# A nanobody against a YugN family protein

The target is a YugN family protein from Paenibacillus: MIIENSGLIGLESDLAYLDEVTEDIGFVRWQWEYYRATYDLKFEANGEEYFLRINTRVKEGKLEKPDTILAVEAVYMGRASFPHGLDYDTPIPQPILNSATQKLNELKQALISA

The starting nanobody, numbered sequentially along its chain: EVQLVESGGGLVQAGGSLRLSCAASGSIGHIISTRWYRQAPGKQRELVASITALGKTYYVDSVKGRFTISRDNAENTLYLQMNSLKPEDTAVYYCWDLQNSGVSQSYWGQGTQVTVSS

This is the structural model for those sequences.
């Protein structure tokens, strides 16, 4: 499911701070390109895995140094599909969706308030 | 509007120390990251050190162990303690921050000159 109302889209951070905050919340960073980074947070229920996924894009240049500026591009969630895909057809269990929403609010507060 | 003002630059002999300050004033938002940059004559501006809102620090290799970045959150003031100064550290030093207040905005200070004589 795409999460359009998170309040995160377009917010900026440098790589050093974004990595620090996302790691503290429990995200793991993935990178397939020199100008995008993906942050995944795993949830488990009844033998199934679900990911909250945040895509970011560099504002200029390449994702190389801790001072690289990233902007949040998209926020979405789905059931895990091998190897890094998400299944959007399976409904997200409400307890998982509630937990994911809380984690998104934590990240938003870290980016917009002290 | 936000204003950043550096101070504490000057002339110092090699091996000496200086402490730079950067005071932020005005309509300050949430400060995500604050940094010291420097620019020597004829060179590109380079990152020297950074500190995040949660206090994690980063240094360029050429200053590790000699420079210490710190921040006073109550006073919105960034510091750079520079020890064991070398002639290669001669530059204009700039502070920079990234702030969020609904939109993301960065700000630069005017710069302070540091000159290290041999």
């Amino acid at each position: 499911m795409i999460i359009e109302n998170s309040g995160l889209i377009g917010l900026e951070s440098d790589l050093a701070y974004l990595d620090e905050v996302t790691e503290d919340i429990g995200f793991v960073r993935w990178q397939w390109e020199y100008y995008r980074a993906t942050y995944d947070l795993k949830f488990e229920a009844n033998g199934e895995e679900y990911f909250l996924r945040i895509n970011t894009r560099v504002k200029e240049g390449k994702l190389e140094k801790p001072d690289t500026i990233l902007a949040v591009e998209a926020v979405y969630m789905g059931r895990a599909s091998f190897p890094h895909g998400l299944d959007y057809d399976t409904p997200i269990p409400q307890p998982i969706l509630n937990s994911a929403t809380q984690k998104l609010n934590e990240l938003k507060q870290a980016l917009i308030s002290a | 509007e936000v204003q950043l003002v550096e101070s504490g630059g000057g002339l110092v002999q090699a091996g000496g120390s200086l402490r730079l300050s950067c005071a932020a004033s005005g309509s300050i938002g949430h400060i995500i990251s604050t940094r010291w940059y420097r620019q020597a004559p004829g060179k590109q501006r380079e990152l020297v050190a950074s500190i995040t809102a949660l206090g994690k620090t980063y240094y360029v290799d050429s200053v590790k162990g000699r420079f210490t970045i710190s921040r006073d959150n109550a006073e919105n003031t960034l510091y750079l303690q520079m020890n064991s100064l070398k002639p290669e550290d001669t530059a204009v030093y700039y502070c920079w921050d990234l702030q969020n207040s609904g939109v993301s905005q960065s700000y630069w200070g005017q710069g302070t000159q540091v000159t290290v004589s041999s």

Every structure and outcome here is a computed prediction, with no laboratory measurement behind it.

## CDR3 and CDR1 along the target strand

Binder L98, in CDR3, rests against target E12 and S13. Would L to F at position 98 tighten or loosen the grip on the target?

Result: Loosen it, the prediction says. The mutant has no reliable pose, perhaps because a rigid ring fits poorly against this strand. The starting design remains the parent sequence, the best so far and the basis for the next mutant.

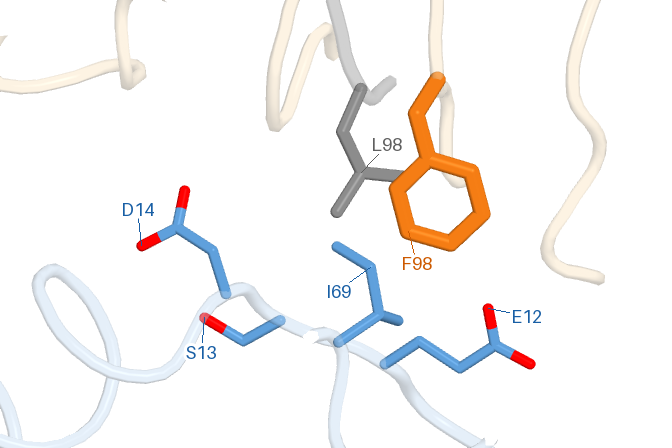
L to F at position 98 near target E12 and S13, with the old side chain gray, the new one orange and target residues blue. In every panel, a dashed line is a polar contact in that particular model; the text follows the consensus of the predictions, so the two can differ.

Binder R35, in CDR1, forms salt bridges with target D14 and D67 and hydrogen bonds to the D67 backbone. Claim: with R to N at position 35, the mutant binds about as well as the parent sequence. True or false?

Result: False; predicted binding is far worse, with no dependable pose. Short, neutral asparagine probably cannot replace a long positive side chain among these acids.

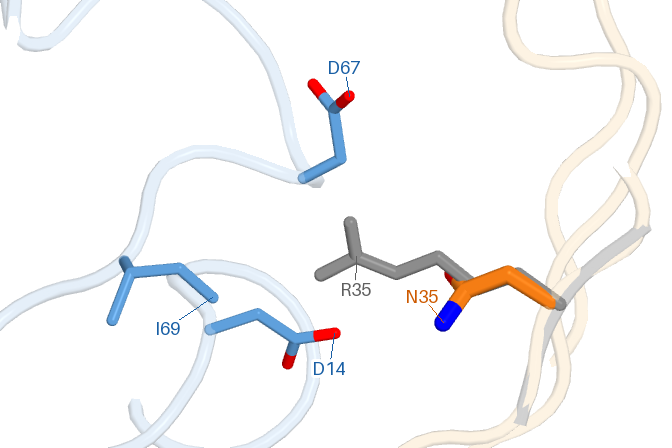
R to N at position 35, overlaid on the parent pose near target D14 and D67.

Binder S106, in CDR3, has no lasting contact with the target. Does S to H at position 106 strengthen or weaken the complex?

Result: Strengthens it, as modelled. H106 hydrogen bonds to target E12, plausibly because histidine spans a gap that serine cannot. This mutant becomes the parent sequence.

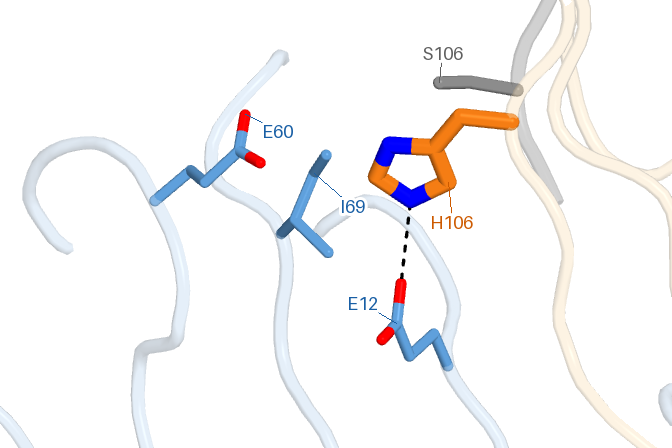
S to H at position 106, near target E12 and E60.

Starting from that hydrogen bond to target E12, would H to Y at position 106 make the binder better?

Result: Probably not; predicted binding looks unchanged. Y106 also hydrogen bonds to E12 and lies against it, suggesting that either donor serves. H106 stays.

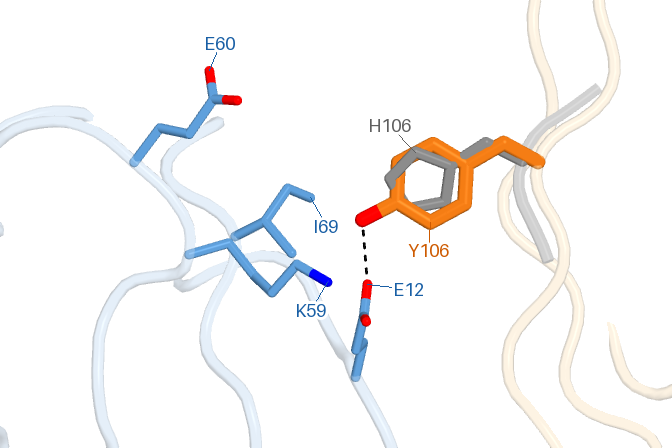
H to Y at position 106, near target E12 and E60.

Binder S104, in CDR3, touches target E12 and hydrogen bonds to its backbone. With S to V at position 104, is the mutant a stronger or weaker binder than the parent sequence?

Result: Much weaker, by prediction, and its placement is uncertain. Valine lacks the hydroxyl and adds a branch, either of which could disturb this close approach.

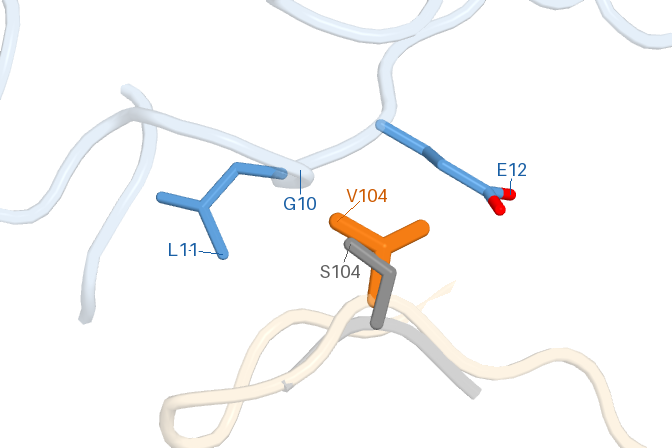
S to V at position 104, overlaid on the parent pose near target L11 and E12.

Binder N100, in CDR3, touches target L11 and hydrogen bonds to the backbones of E12 and L111. Would N to W at position 100 tighten or loosen the grip?

Result: Loosen it greatly, in a prediction that settles on no clear pose. The small amide links a target strand and helix, which bulky tryptophan probably cannot do.

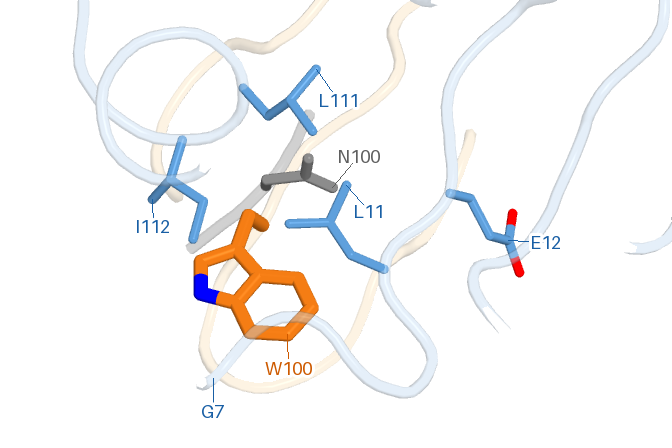
N to W at position 100, near target L11, E12 and L111.

Binder I32, in CDR1, lies against target S13, Y17 and L111, while binder S104 and H106 hydrogen bond to target E12. Claim: combining I to F at position 32, S to N at position 104 and H to F at position 106 leaves binding about equal. True or false?

Result: False; the mutant is predicted to bind far worse and has no trustworthy pose. Crowding or lost hydrogen bonds could be responsible, but no single substitution can be blamed.

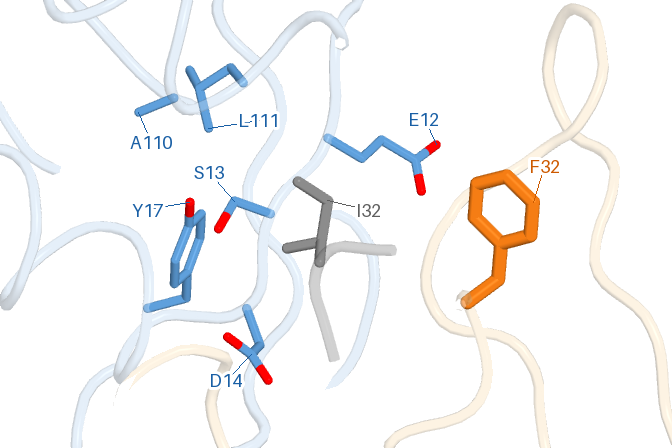
I to F at position 32, overlaid on the parent pose near target S13, Y17 and L111.

## Around the target's acidic side chains

In CDR2, binder A53 touches target Y17 and binder K56 touches target E20; H106 still bonds to target E12. Do A to G at position 53, K to R at position 56 and H to R at position 106 together strengthen or weaken the complex?

Result: Neither, as computed. G53 only grazes Y17, R56 rests on E20, and R106 forms salt bridges with target E12 and E60. Gains and losses may cancel, or each may be small. The parent sequence stands.

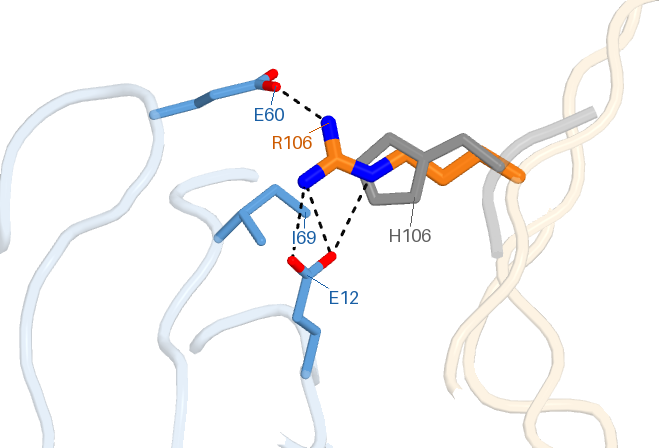
H to R at position 106, near target E12 and E60.

Return to binder S104 and its hydrogen bond to the target E12 backbone. Would S to W at position 104 make the binder better?

Result: Probably not; predicted binding looks far worse, with no convincing pose. Together with valine, this suggests a site suited to a small polar residue.

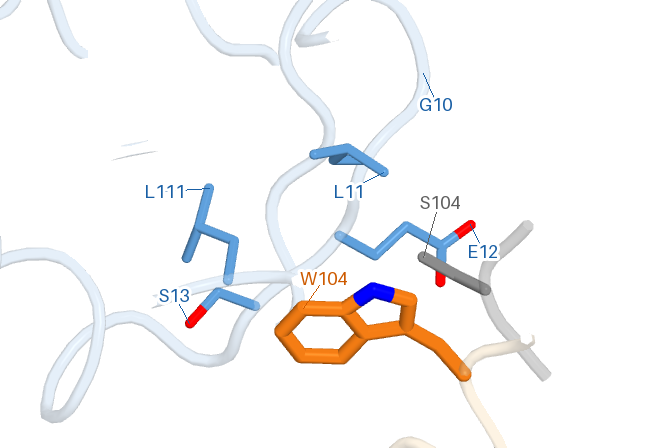
S to W at position 104, near target G10, L11 and E12.

In the current parent sequence, binder R35 pairs with target D14 and hydrogen bonds to the D67 backbone. Does R to Y at position 35 give a stronger or weaker binder?

Result: A much weaker one is predicted, with no reliable placement. Tyrosine offers more length than asparagine but likewise lacks charge, which is probably what matters.

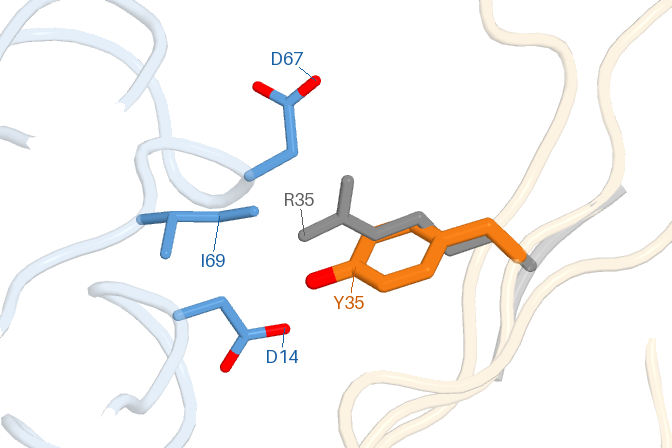
R to Y at position 35, overlaid on the parent pose near target D14 and D67.

## CDR2 and the neighbouring loops

Binder Y58, in CDR2, sits against target A16 and P66. Would Y to W at position 58 tighten or loosen the grip?

Result: Tighten it greatly, according to the prediction. W58 only brushes target K65 and D67, so its own contacts do not explain the gain. Elsewhere, binder H30 gains contact with target Y17 and a hydrogen bond to the L111 backbone, and binder R35 gains a salt bridge with target E60. Binder H30 and I32 stop packing against L111, and binder S33 loses its bond to target D14. The larger ring may favor a shifted fit. This mutant becomes the parent sequence.

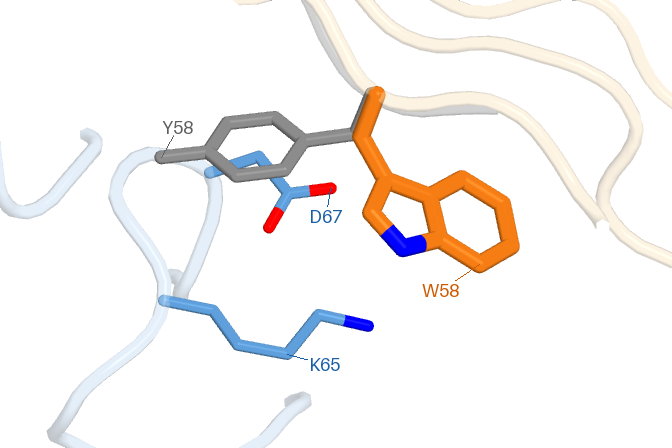
Y to W at position 58 near target K65 and D67, with the old binder overlaid on the new pose.

Binder A53 now touches target Y17 and hydrogen bonds through its backbone to target D14. Claim: A to G at position 53, on its own, leaves binding about equal. True or false?

Result: False; modelled binding is far worse. G53 scarcely reaches Y17, and the contacts that binder H30 and R35 just gained disappear as the older ones return. In this setting, the methyl group may help hold the shifted fit.

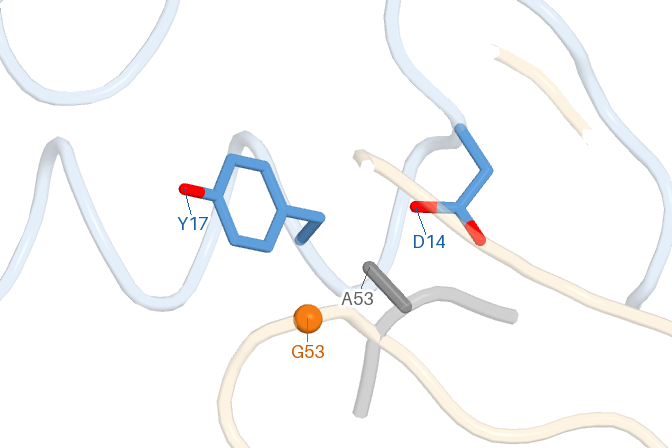
A to G at position 53, near target D14 and Y17.

Binder N100 keeps both backbone hydrogen bonds and now touches target L111 and I112. Does N to F at position 100 strengthen or weaken the complex?

Result: Weakens it sharply, in a prediction with no settled pose. Despite the hydrophobic neighbours, both aromatic substitutions suggest that a compact hydrogen-bonding group belongs here.

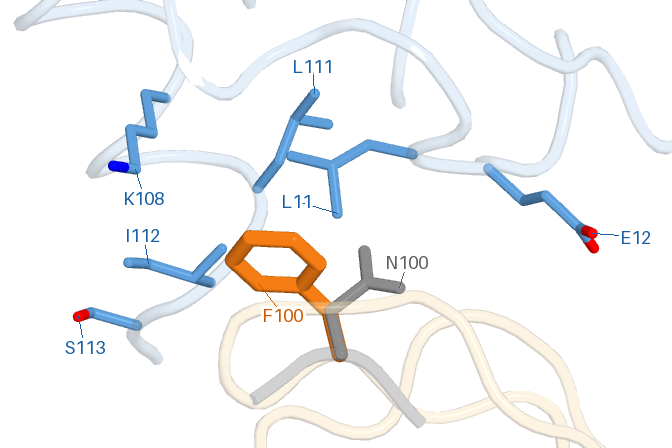
N to F at position 100, overlaid on the parent pose near target E12, L111 and I112.

Binder I32 now rests against target S13 and Y17. Would I to V at position 32 make the binder better?

Result: Probably not; predicted binding looks far worse. V32 touches the same residues, but binder H30 and R35 again lose their recently gained contacts. One carbon fewer may be enough to alter how CDR1 sits.

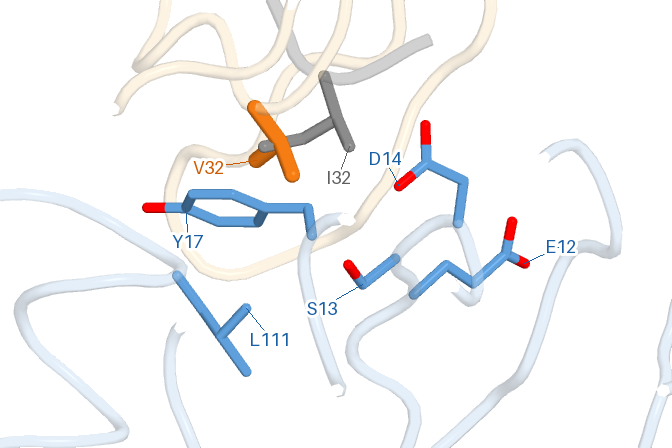
I to V at position 32, near target S13 and Y17.

Binder L98 now contacts target I69 as well as E12 and S13. With L to Y at position 98, is the mutant stronger or weaker than the parent sequence?

Result: Much weaker, as computed, with no dependable pose. Like phenylalanine, tyrosine probably has the wrong shape for the space leucine fills.

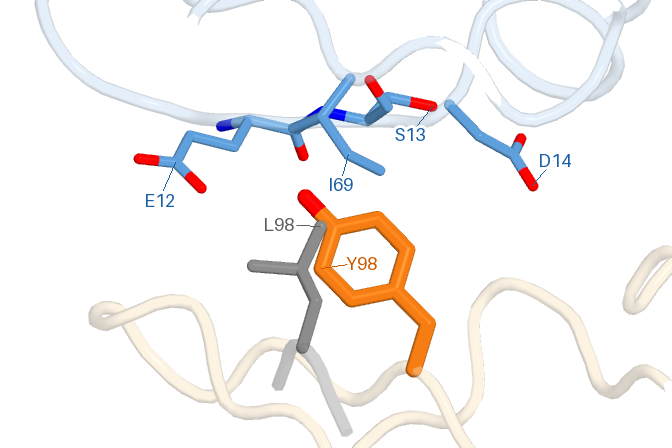
L to Y at position 98, near target E12, S13 and I69.

Binder T52, in CDR2, nestles among target D14, A16, P66 and D67. Would T to S at position 52 tighten or loosen the grip?

Result: Loosen it markedly, the prediction says. S52 merely skims target Y17. Binder S50 loses its hold on target D67 and binder A53 its bond to target D14, although binder S33 regains one to D14. Threonine's methyl group probably helps seat the whole loop.

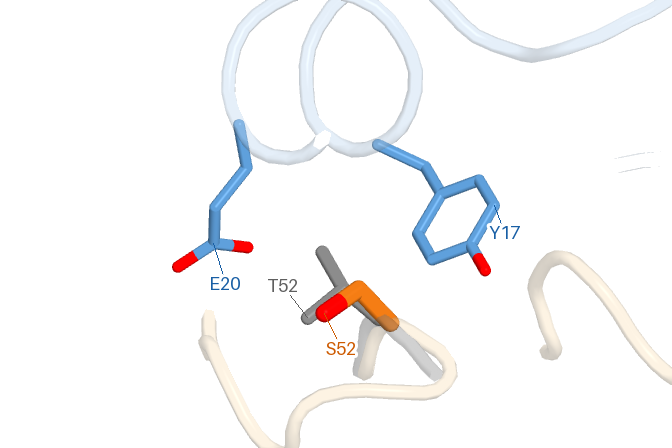
T to S at position 52 near target Y17 and E20, with the old binder overlaid on the new pose.

## Facing target D67 and the nearby helix

Binder S50, in CDR2, touches and hydrogen bonds to target D67. Claim: S to A at position 50 leaves binding about equal. True or false?

Result: False; the mutant is predicted to bind worse. A50 still touches D67, and binder W58 now leans on it too, so the missing hydroxyl bond is the likely cost.

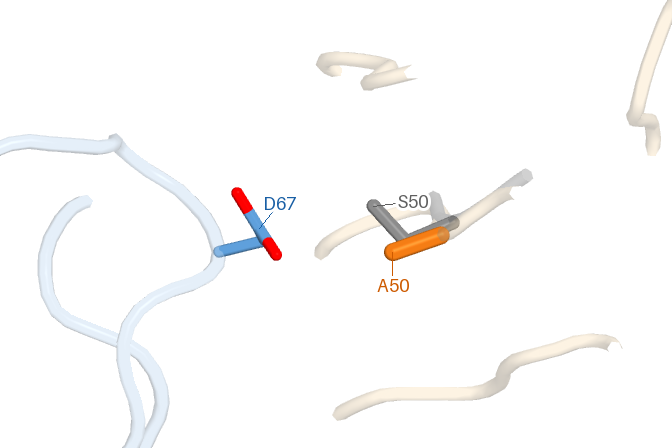
S to A at position 50, beside target D67.

Binder R35 now pairs with target E60 and still bonds to the D67 backbone. In this setting, does R to Y at position 35 strengthen or weaken the complex?

Result: Weakens it severely, by prediction, again leaving the pose uncertain. The acidic partner has changed, but the need for positive charge seems to persist.

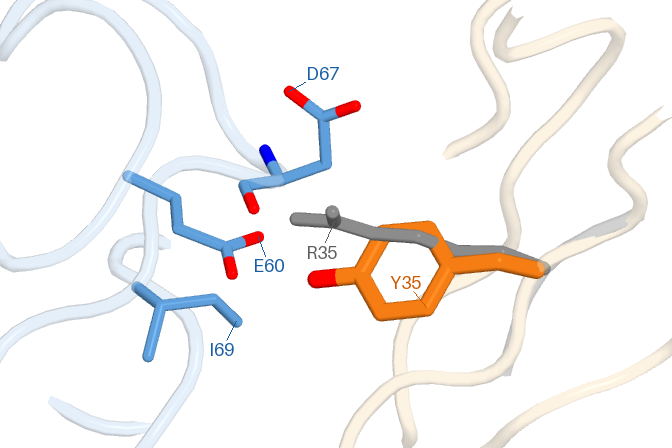
R to Y at position 35, overlaid on the parent pose near target E60 and D67.

Binder A53 bonds to target D14 and touches Y17, binder L54 lies on target Y17 and E20, and binder G102, in CDR3, grazes target L11 and I112. Would A to G at position 53, L to I at position 54 and G to S at position 102 together make the binder better?

Result: Probably, yes; predicted binding improves. G53 keeps the backbone bond to D14, I54 adds target A16 to its helix contacts, and S102 only brushes L11. Binder S33 regains its bond to D14, while binder I32 leaves target S13. Glycine alone at position 53 is harmful, so its effect appears to depend on its companions, though none can be credited individually. All three are carried forward.

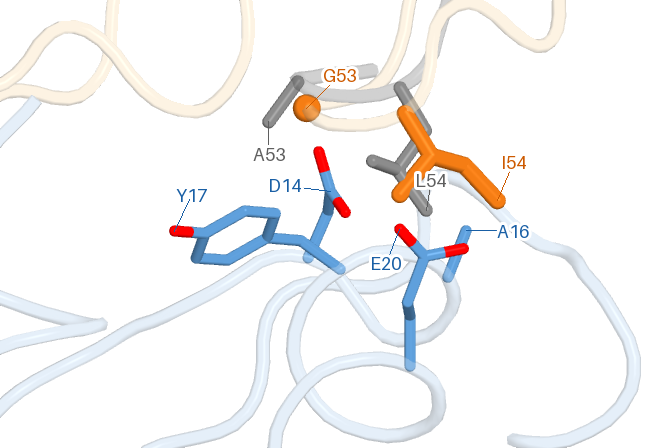
L to I at position 54 and A to G at position 53, near target D14, A16, Y17 and E20.

## What this target asks of a binder

That last mutant is the best overall, predicted to bind far better than the start and with a confidently modelled interface. It carries G53, I54, W58, S102 and H106: EVQLVESGGGLVQAGGSLRLSCAASGSIGHIISTRWYRQAPGKQRELVASITGIGKTWYVDSVKGRFTISRDNAENTLYLQMNSLKPEDTAVYYCWDLQNSSVSQHYWGQGTQVTVSS

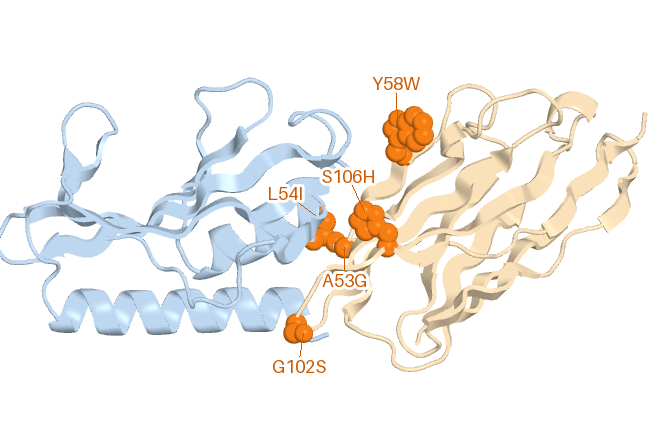
The final complex, with the target pale blue, the binder pale orange and side chains that differ from the start as orange spheres.

The predictions favor a positive arginine at binder position 35, facing the acidic patch of target D14, E60 and D67. They favor small polar side chains at 100 and 104 for bonding to the target backbone, a hydroxyl at 50 for target D67, and a longer donor such as histidine or tyrosine at 106 for target E12. Binder H30 also holds the target's C-terminal end, though no substitution tests it.

For packing, they favor isoleucine at 32, threonine at 52, leucine at 98 and tryptophan at 58, whose benefit seems indirect. Glycine at 53 is favored only in company with I54 and S102. They disfavor removing the charge at 35, placing aromatic rings at 98, 100 or 104, and trimming even one methyl group from 32 or 52.